# Shaping a nanobody against a molybdopterin synthase subunit

The target is the sulfur carrier subunit of molybdopterin synthase from the rust fungi (Pucciniales), or possibly one domain of it. The site combines a helical stretch with neighboring strands and loops.

Target sequence: MASDSLVTILLFASARSSVPGEPTSIKLQLPNVTPQSLISVRMVREALEGHARVSGWNTFPDILRRSAFAVDDQMIPIDQEAHAKVELENVLAVIPPVSGG

Starting nanobody: QVQLQESGGGLVQAGGSLRLSCAASGYTSGIYAMGWYRQAPGKEREFVAAIFQGGITNYADSVKGRFTISRDNAKNTVYLQMNSLKPEDTAVYYCAAFYGSSSDRDYWGQGTQVTVSS

Structure prediction before any mutation:
């Protein structure tokens, strides 16, 4: 059950560099989720915030707060995250904002 | 809602090993992750290692390759095997338990002292 609730998260740019070891991807454990659960992008965001807190990532949370998600290369508007469905086989990406300069 | 009890701390020479244990009791079924944190005198508490519900582990860079976190689900106990200990590992080590919701509080043990002599 627990291994069936892992989602792949790709990290780019400042999101990647803000994580110790600068991994290109991580496997994210979703809490309290079964293969039959409905998963939203917002739930993934909240789980990733928890993962960062548990792992002691000091810089990443601020980057994440300002970042958007993509699901299988489709960008998800922030106001749609609660309704954007996620399947466990999807690959999500954290897309940080582009600095103006 | 959950109580955490650390054990296994003590005095050890540099290069030595210790194994810390953290036994969880009470409401344990909702725990998302358990981890170890340490605080040396005059410093802020820092992350050491964590193990998540699905078995994923993370380590601070300073302990990778030397420390191993593991879990015994039958005993609701998490372990930290600390090898190749250095004087800079000297600290109070705390166990913590995290639930999956940001509205759930985190739970902390009282800590166990680890002292590494040169």

Numbering runs sequentially along each chain rather than following an antibody scheme. All structures and binding outcomes here are computed predictions, not laboratory measurements.

At the start, the binder's CDR1 loop lies by the target's Gln29 and Pro31, CDR2 reaches from Leu6 and Lys27 to the helix, and CDR3 meets helical Arg53 and Val54. Each variant makes one swap in the binder and is compared with the working design, the best so far.

## Asp106 to Tyr

Asp106, in CDR3, forms a salt bridge with the target's Arg53. What happens when a neutral aromatic ring replaces it?

Result: The predicted loss is large, and the starting design stays. The variant cannot be placed reliably on the target. Tyrosine has no negative charge to pair with arginine, which probably matters, though its bulk may also interfere.

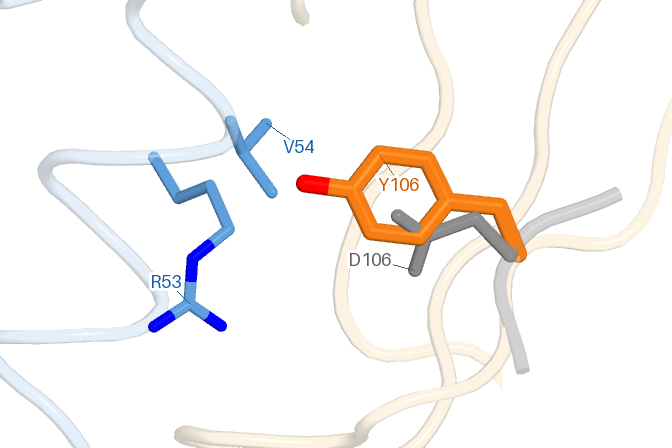
Asp106 to Tyr near the target's Arg53 and Val54, with the old side chain gray, the new one orange and target residues blue. These views use one predicted model apiece and draw its polar contacts as dashes; the text goes by what most predictions agree on, which may be fewer bonds.

## Phe98 to His

Phe98, also in CDR3, rests against the target's Val54. How does a smaller, more polar ring fare?

Result: This is a predicted gain, and His98 enters the working design. It still touches Val54, and hydrogen bonds appear further along the loop: the backbones of Gly100 and Ser102 bond to the target's Arg53, and Ser101 bonds to the backbone of the target's Glu46. The smaller ring may let CDR3 settle closer to the helix.

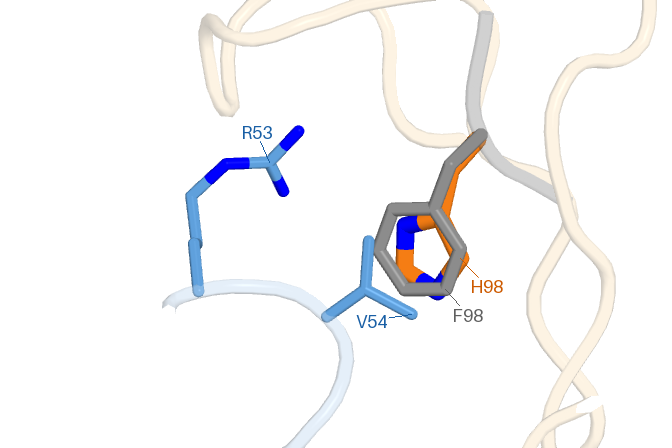
Phe98 to His beside the target's Arg53 and Val54.

## Ser103 to Glu

Ser103, in CDR3, only grazes the target's Arg53. What does a longer, negatively charged side chain do here?

Result: The variant is expected to be a much weaker binder, so Ser103 stays. No dependable binding geometry emerges. Glutamate can pair with arginine in principle, but this part of the loop may lack room for it.

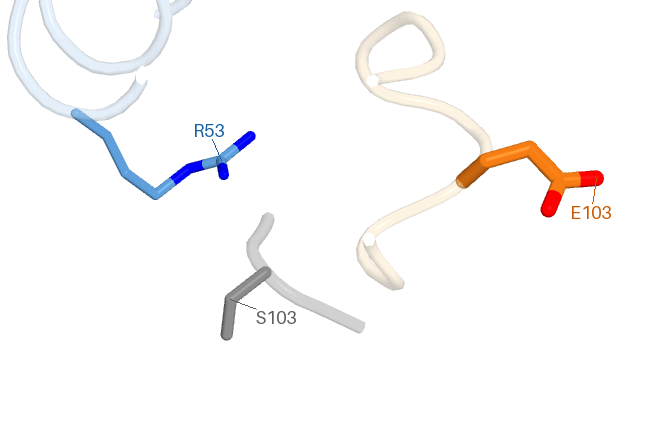
Ser103 to Glu, overlaid on the earlier design's pose, with the target's Arg53.

## His98 to Tyr

His98 contacts the target's Val54 from CDR3. How does a larger ring bearing a hydroxyl compare?

Result: A large predicted loss keeps His98 in place, and the variant's position on the target is uncertain. Histidine outperforms both phenylalanine and tyrosine, which suggests that a compact ring suits this spot.

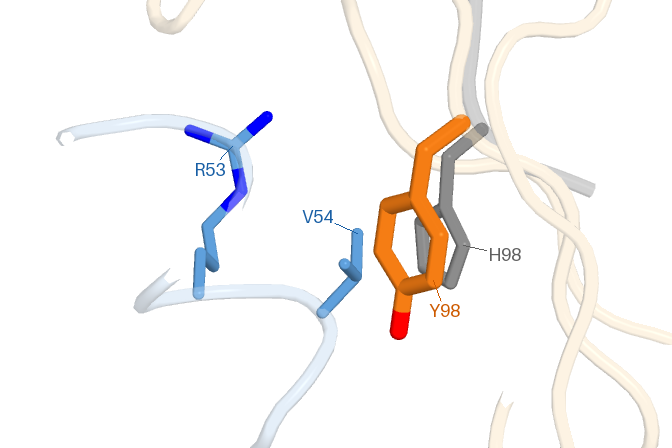
His98 to Tyr next to the target's Arg53 and Val54.

## Ser102 to Asp

Ser102, in CDR3, hydrogen bonds through its backbone to the target's Arg53. What follows from adding a negative charge?

Result: Predicted binding drops sharply, with no trustworthy model of the complex, and the swap is dropped. A backbone bond depends on the loop's shape, which a different side chain may disturb even when its charge looks suitable.

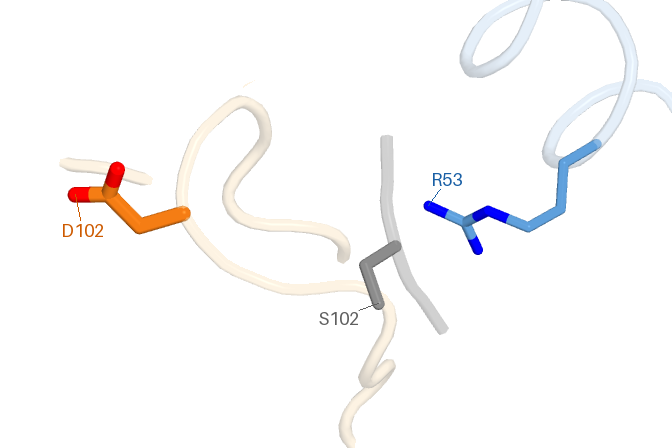
Ser102 to Asp, overlaid on the earlier design's pose, with the target's Arg53.

## Gly100 to Asp

Gly100, in CDR3, also uses its backbone to bond with the target's Arg53. Does giving it an acidic side chain matter?

Result: Predicted binding is essentially unchanged, and the working design keeps Gly100. Aspartate preserves the backbone bond and adds no salt bridge, so the main chain seems to do the work here.

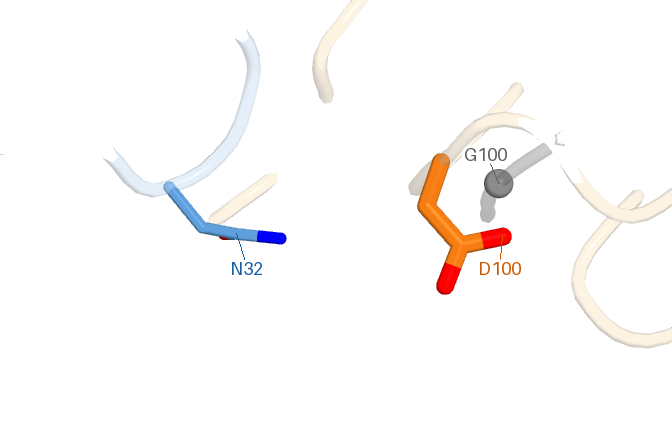
Gly100 to Asp with the target's Asn32.

## Ser103 to Gln

Ser103 makes only slight contact with the target's Arg53. How does glutamine, similar in size to glutamate but uncharged, behave?

Result: This swap brings a large predicted loss and is set aside. The binder's placement is again unresolved. Since the neutral amide fares poorly too, size is a likelier obstacle than charge.

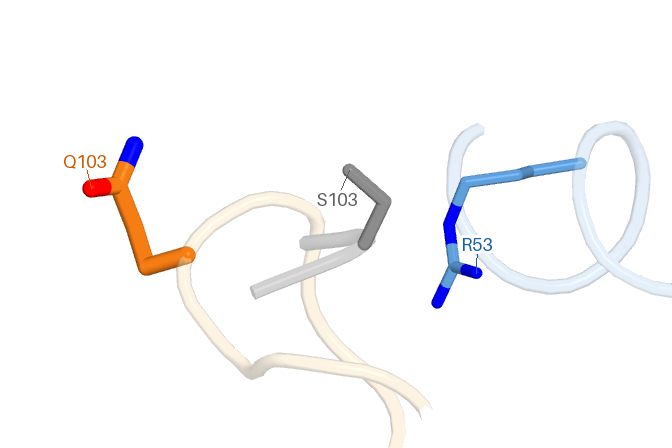
Ser103 to Gln, overlaid on the earlier design's pose, with the target's Arg53.

## Tyr32 to Gly

In the working design, Tyr32 of CDR1 lies against the target's Pro31. What is the effect of removing its side chain?

Result: A far weaker binder is expected, with no reliable docked arrangement, so Tyr32 remains. Aromatic rings pack well against proline, and glycine probably gives up that surface while loosening the loop.

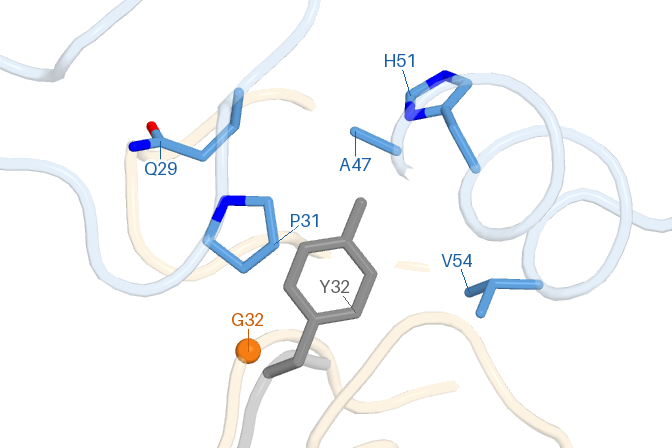
Tyr32 to Gly among the target's Gln29, Pro31, Ala47, His51 and Val54.

## Phe52 to Tyr

Phe52, in CDR2, sits against the target's His51 and Val54. What does an added hydroxyl change?

Result: The outcome is a predicted loss, and Phe52 is retained. Tyrosine keeps both contacts and hydrogen bonds to His51, but the binder's framework Phe47 loses touch with the target's Gly56. Accommodating the hydroxyl may shift the binder enough to outweigh the new bond.

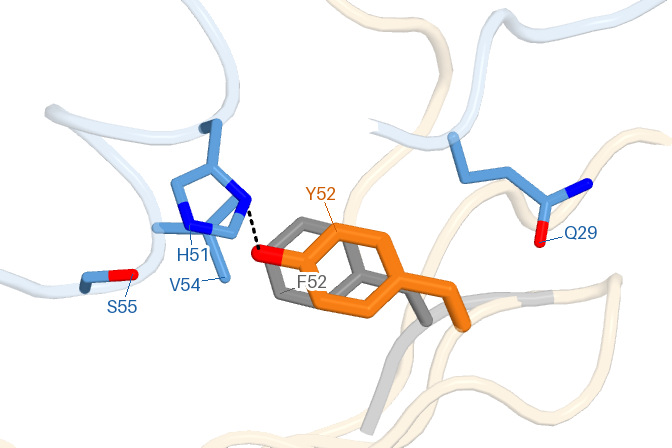
Phe52 to Tyr with the target's Gln29, His51, Val54 and Ser55.

## Ser103 to Asp

Ser103 sits just within reach of the target's Arg53. How does an acid shorter than glutamate fare?

Result: The variant is expected to be a weaker binder and is not kept. The loss is milder than with glutamate or glutamine, but the binding geometry is still uncertain. Even aspartate is larger than serine and may crowd the loop.

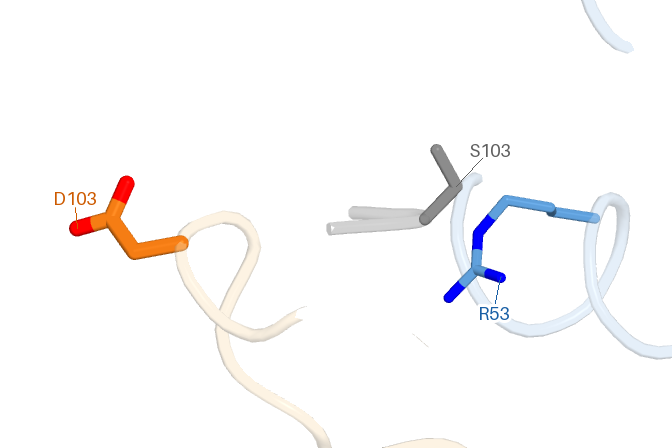
Ser103 to Asp, overlaid on the earlier design's pose, with the target's Arg53.

## Ser102 to Gln

Ser102 offers a backbone hydrogen bond to the target's Arg53. What happens with a long, neutral, polar side chain?

Result: The predicted loss is large, no convincing complex emerges, and Ser102 stays. An acid and an amide both do badly here, suggesting that serine's small size helps the loop hold its shape.

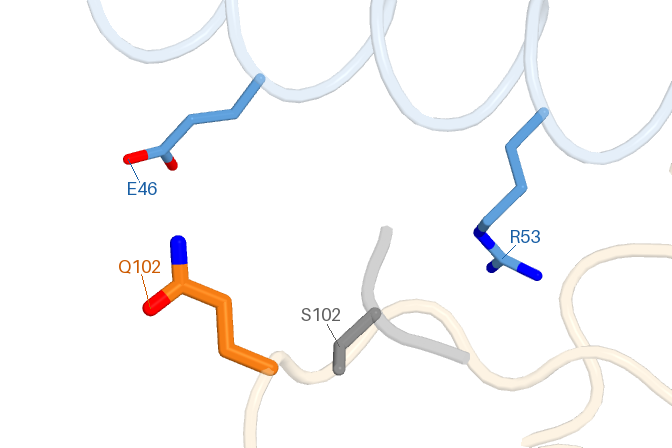
Ser102 to Gln, overlaid on the earlier design's pose, with the target's Glu46 and Arg53.

## Ser103 to Asn

Ser103 brushes the target's Arg53. How does a short, uncharged amide compare?

Result: Asparagine gives a steep predicted loss and no dependable placement, leaving the working design as it is. Every replacement tried here is larger than serine and fares worse. Aspartate's charge may offset some of the cost, but there are no reliable contacts to confirm that.

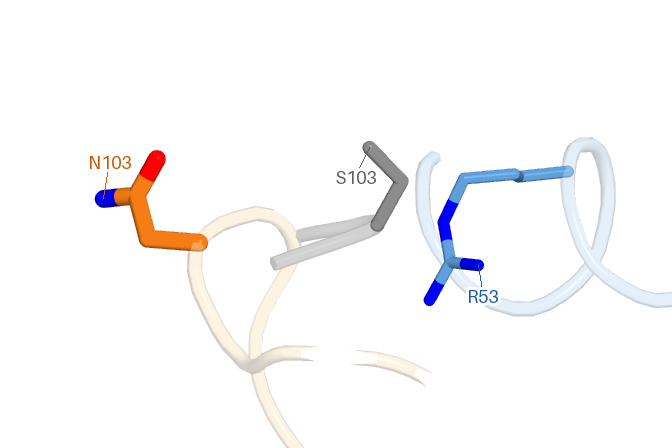
Ser103 to Asn, overlaid on the earlier design's pose, with the target's Arg53.

## Tyr32 to Trp

Tyr32 presses on the target's Pro31 from CDR1. What does a broader, fused ring system do?

Result: The predicted gain is large, and Trp32 joins His98 in the working design. Tryptophan keeps the Pro31 contact, reaches the target's Gly50 and His51, and hydrogen bonds to the backbone of the target's Gln29. Its wide face appears to span the space between loop and helix, where Gly50's lack of a side chain leaves room, while its ring NH can donate a hydrogen bond.

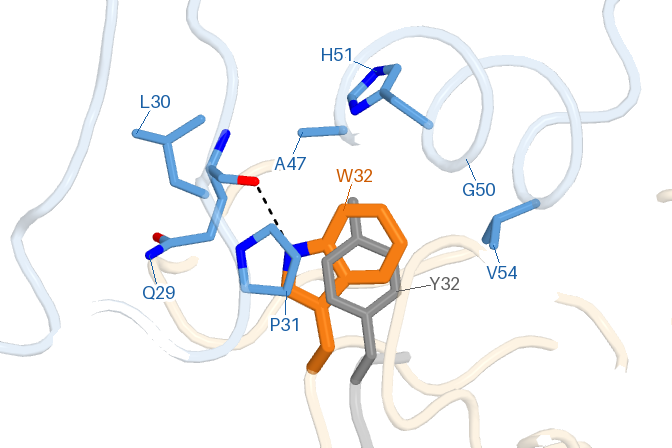
Tyr32 to Trp among the target's Gln29, Pro31, Gly50 and His51.

## Trp32 to Leu

Trp32 touches the target's Pro31, Gly50 and His51 and bonds to the Gln29 backbone. How does a nonaromatic, hydrophobic side chain perform?

Result: This variant is expected to be a much weaker binder, and its placement is unreliable. Trp32 stays. Leucine lacks both the flat face and a side-chain hydrogen bond donor, so hydrophobicity alone seems insufficient.

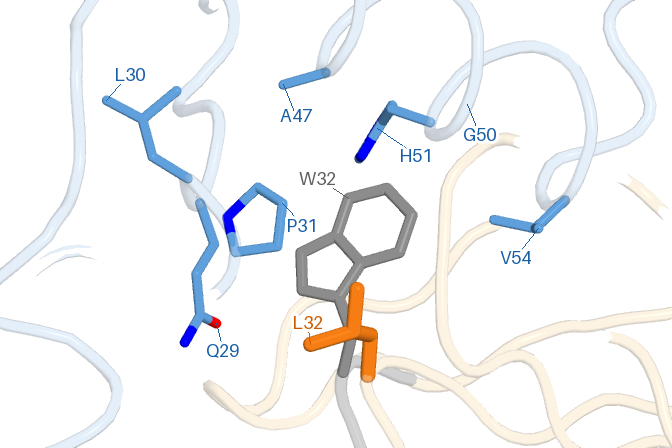
Trp32 to Leu with the target's Gln29, Pro31, Gly50 and His51.

## Trp32 to Thr

Trp32 links the target's Gln29 and Pro31 with helical Gly50 and His51. What happens with a small side chain bearing a hydroxyl?

Result: Trp32 is kept, as threonine brings a large predicted loss and no settled complex. Threonine can hydrogen bond but is probably too short to span the site. Along with glycine and leucine, it points to a need for a large aromatic ring.

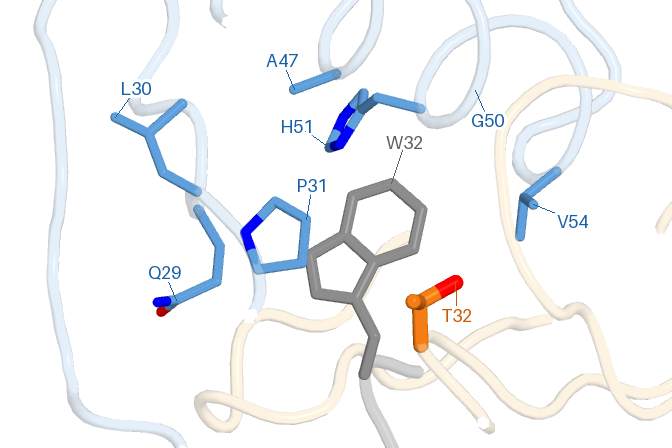
Trp32 to Thr with the target's Gln29, Pro31, Gly50 and His51.

## Ile56 to Val

Ile56, in CDR2, leans on the target's strand residues Leu6 and Lys27. Does trimming one carbon matter?

Result: There is no appreciable predicted change, and Ile56 remains. Valine keeps both contacts, so either branched hydrophobic side chain seems adequate.

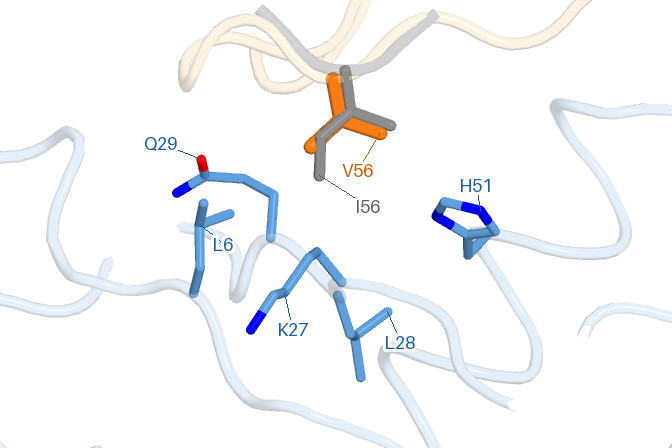
Ile56 to Val beside the target's Leu6 and Lys27.

## The final design

The best design carries Phe98 to His and Tyr32 to Trp. It is expected to be a much stronger binder than the start, although confidence in its modelled interface is only moderate.

Final nanobody: QVQLQESGGGLVQAGGSLRLSCAASGYTSGIWAMGWYRQAPGKEREFVAAIFQGGITNYADSVKGRFTISRDNAKNTVYLQMNSLKPEDTAVYYCAAHYGSSSDRDYWGQGTQVTVSS

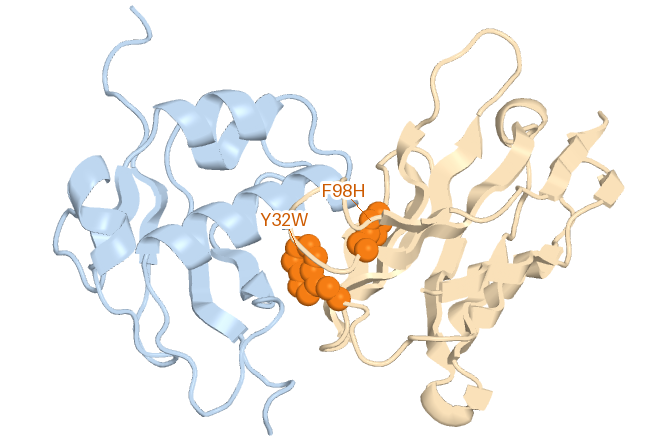
The whole final complex, with the target pale blue, the binder pale orange and the side chains that differ from the start as orange spheres.

## What this target wants from a binder

The predictions favor a large aromatic at binder position 32, ideally tryptophan, covering the target's Pro31, Gly50 and His51 and bonding to the Gln29 backbone. Around the target's Val54, they favor compact histidine at binder position 98 and phenylalanine at 52. Framework Tyr37 and Phe47 and CDR2's Gln53, Gly54 and Asn58 also contact the target, but are untested.

The target's Arg53 is best met by the binder's Asp106 salt bridge and by backbone hydrogen bonds from positions 100 to 102, with small serines at 102 and 103. Binder position 100 tolerates glycine or aspartate, and 56 accepts isoleucine or valine.

The predictions argue against tyrosine at binder positions 52, 98 and 106, small or nonaromatic residues at 32, and acids or amides at 102 and 103, however inviting the nearby arginine looks.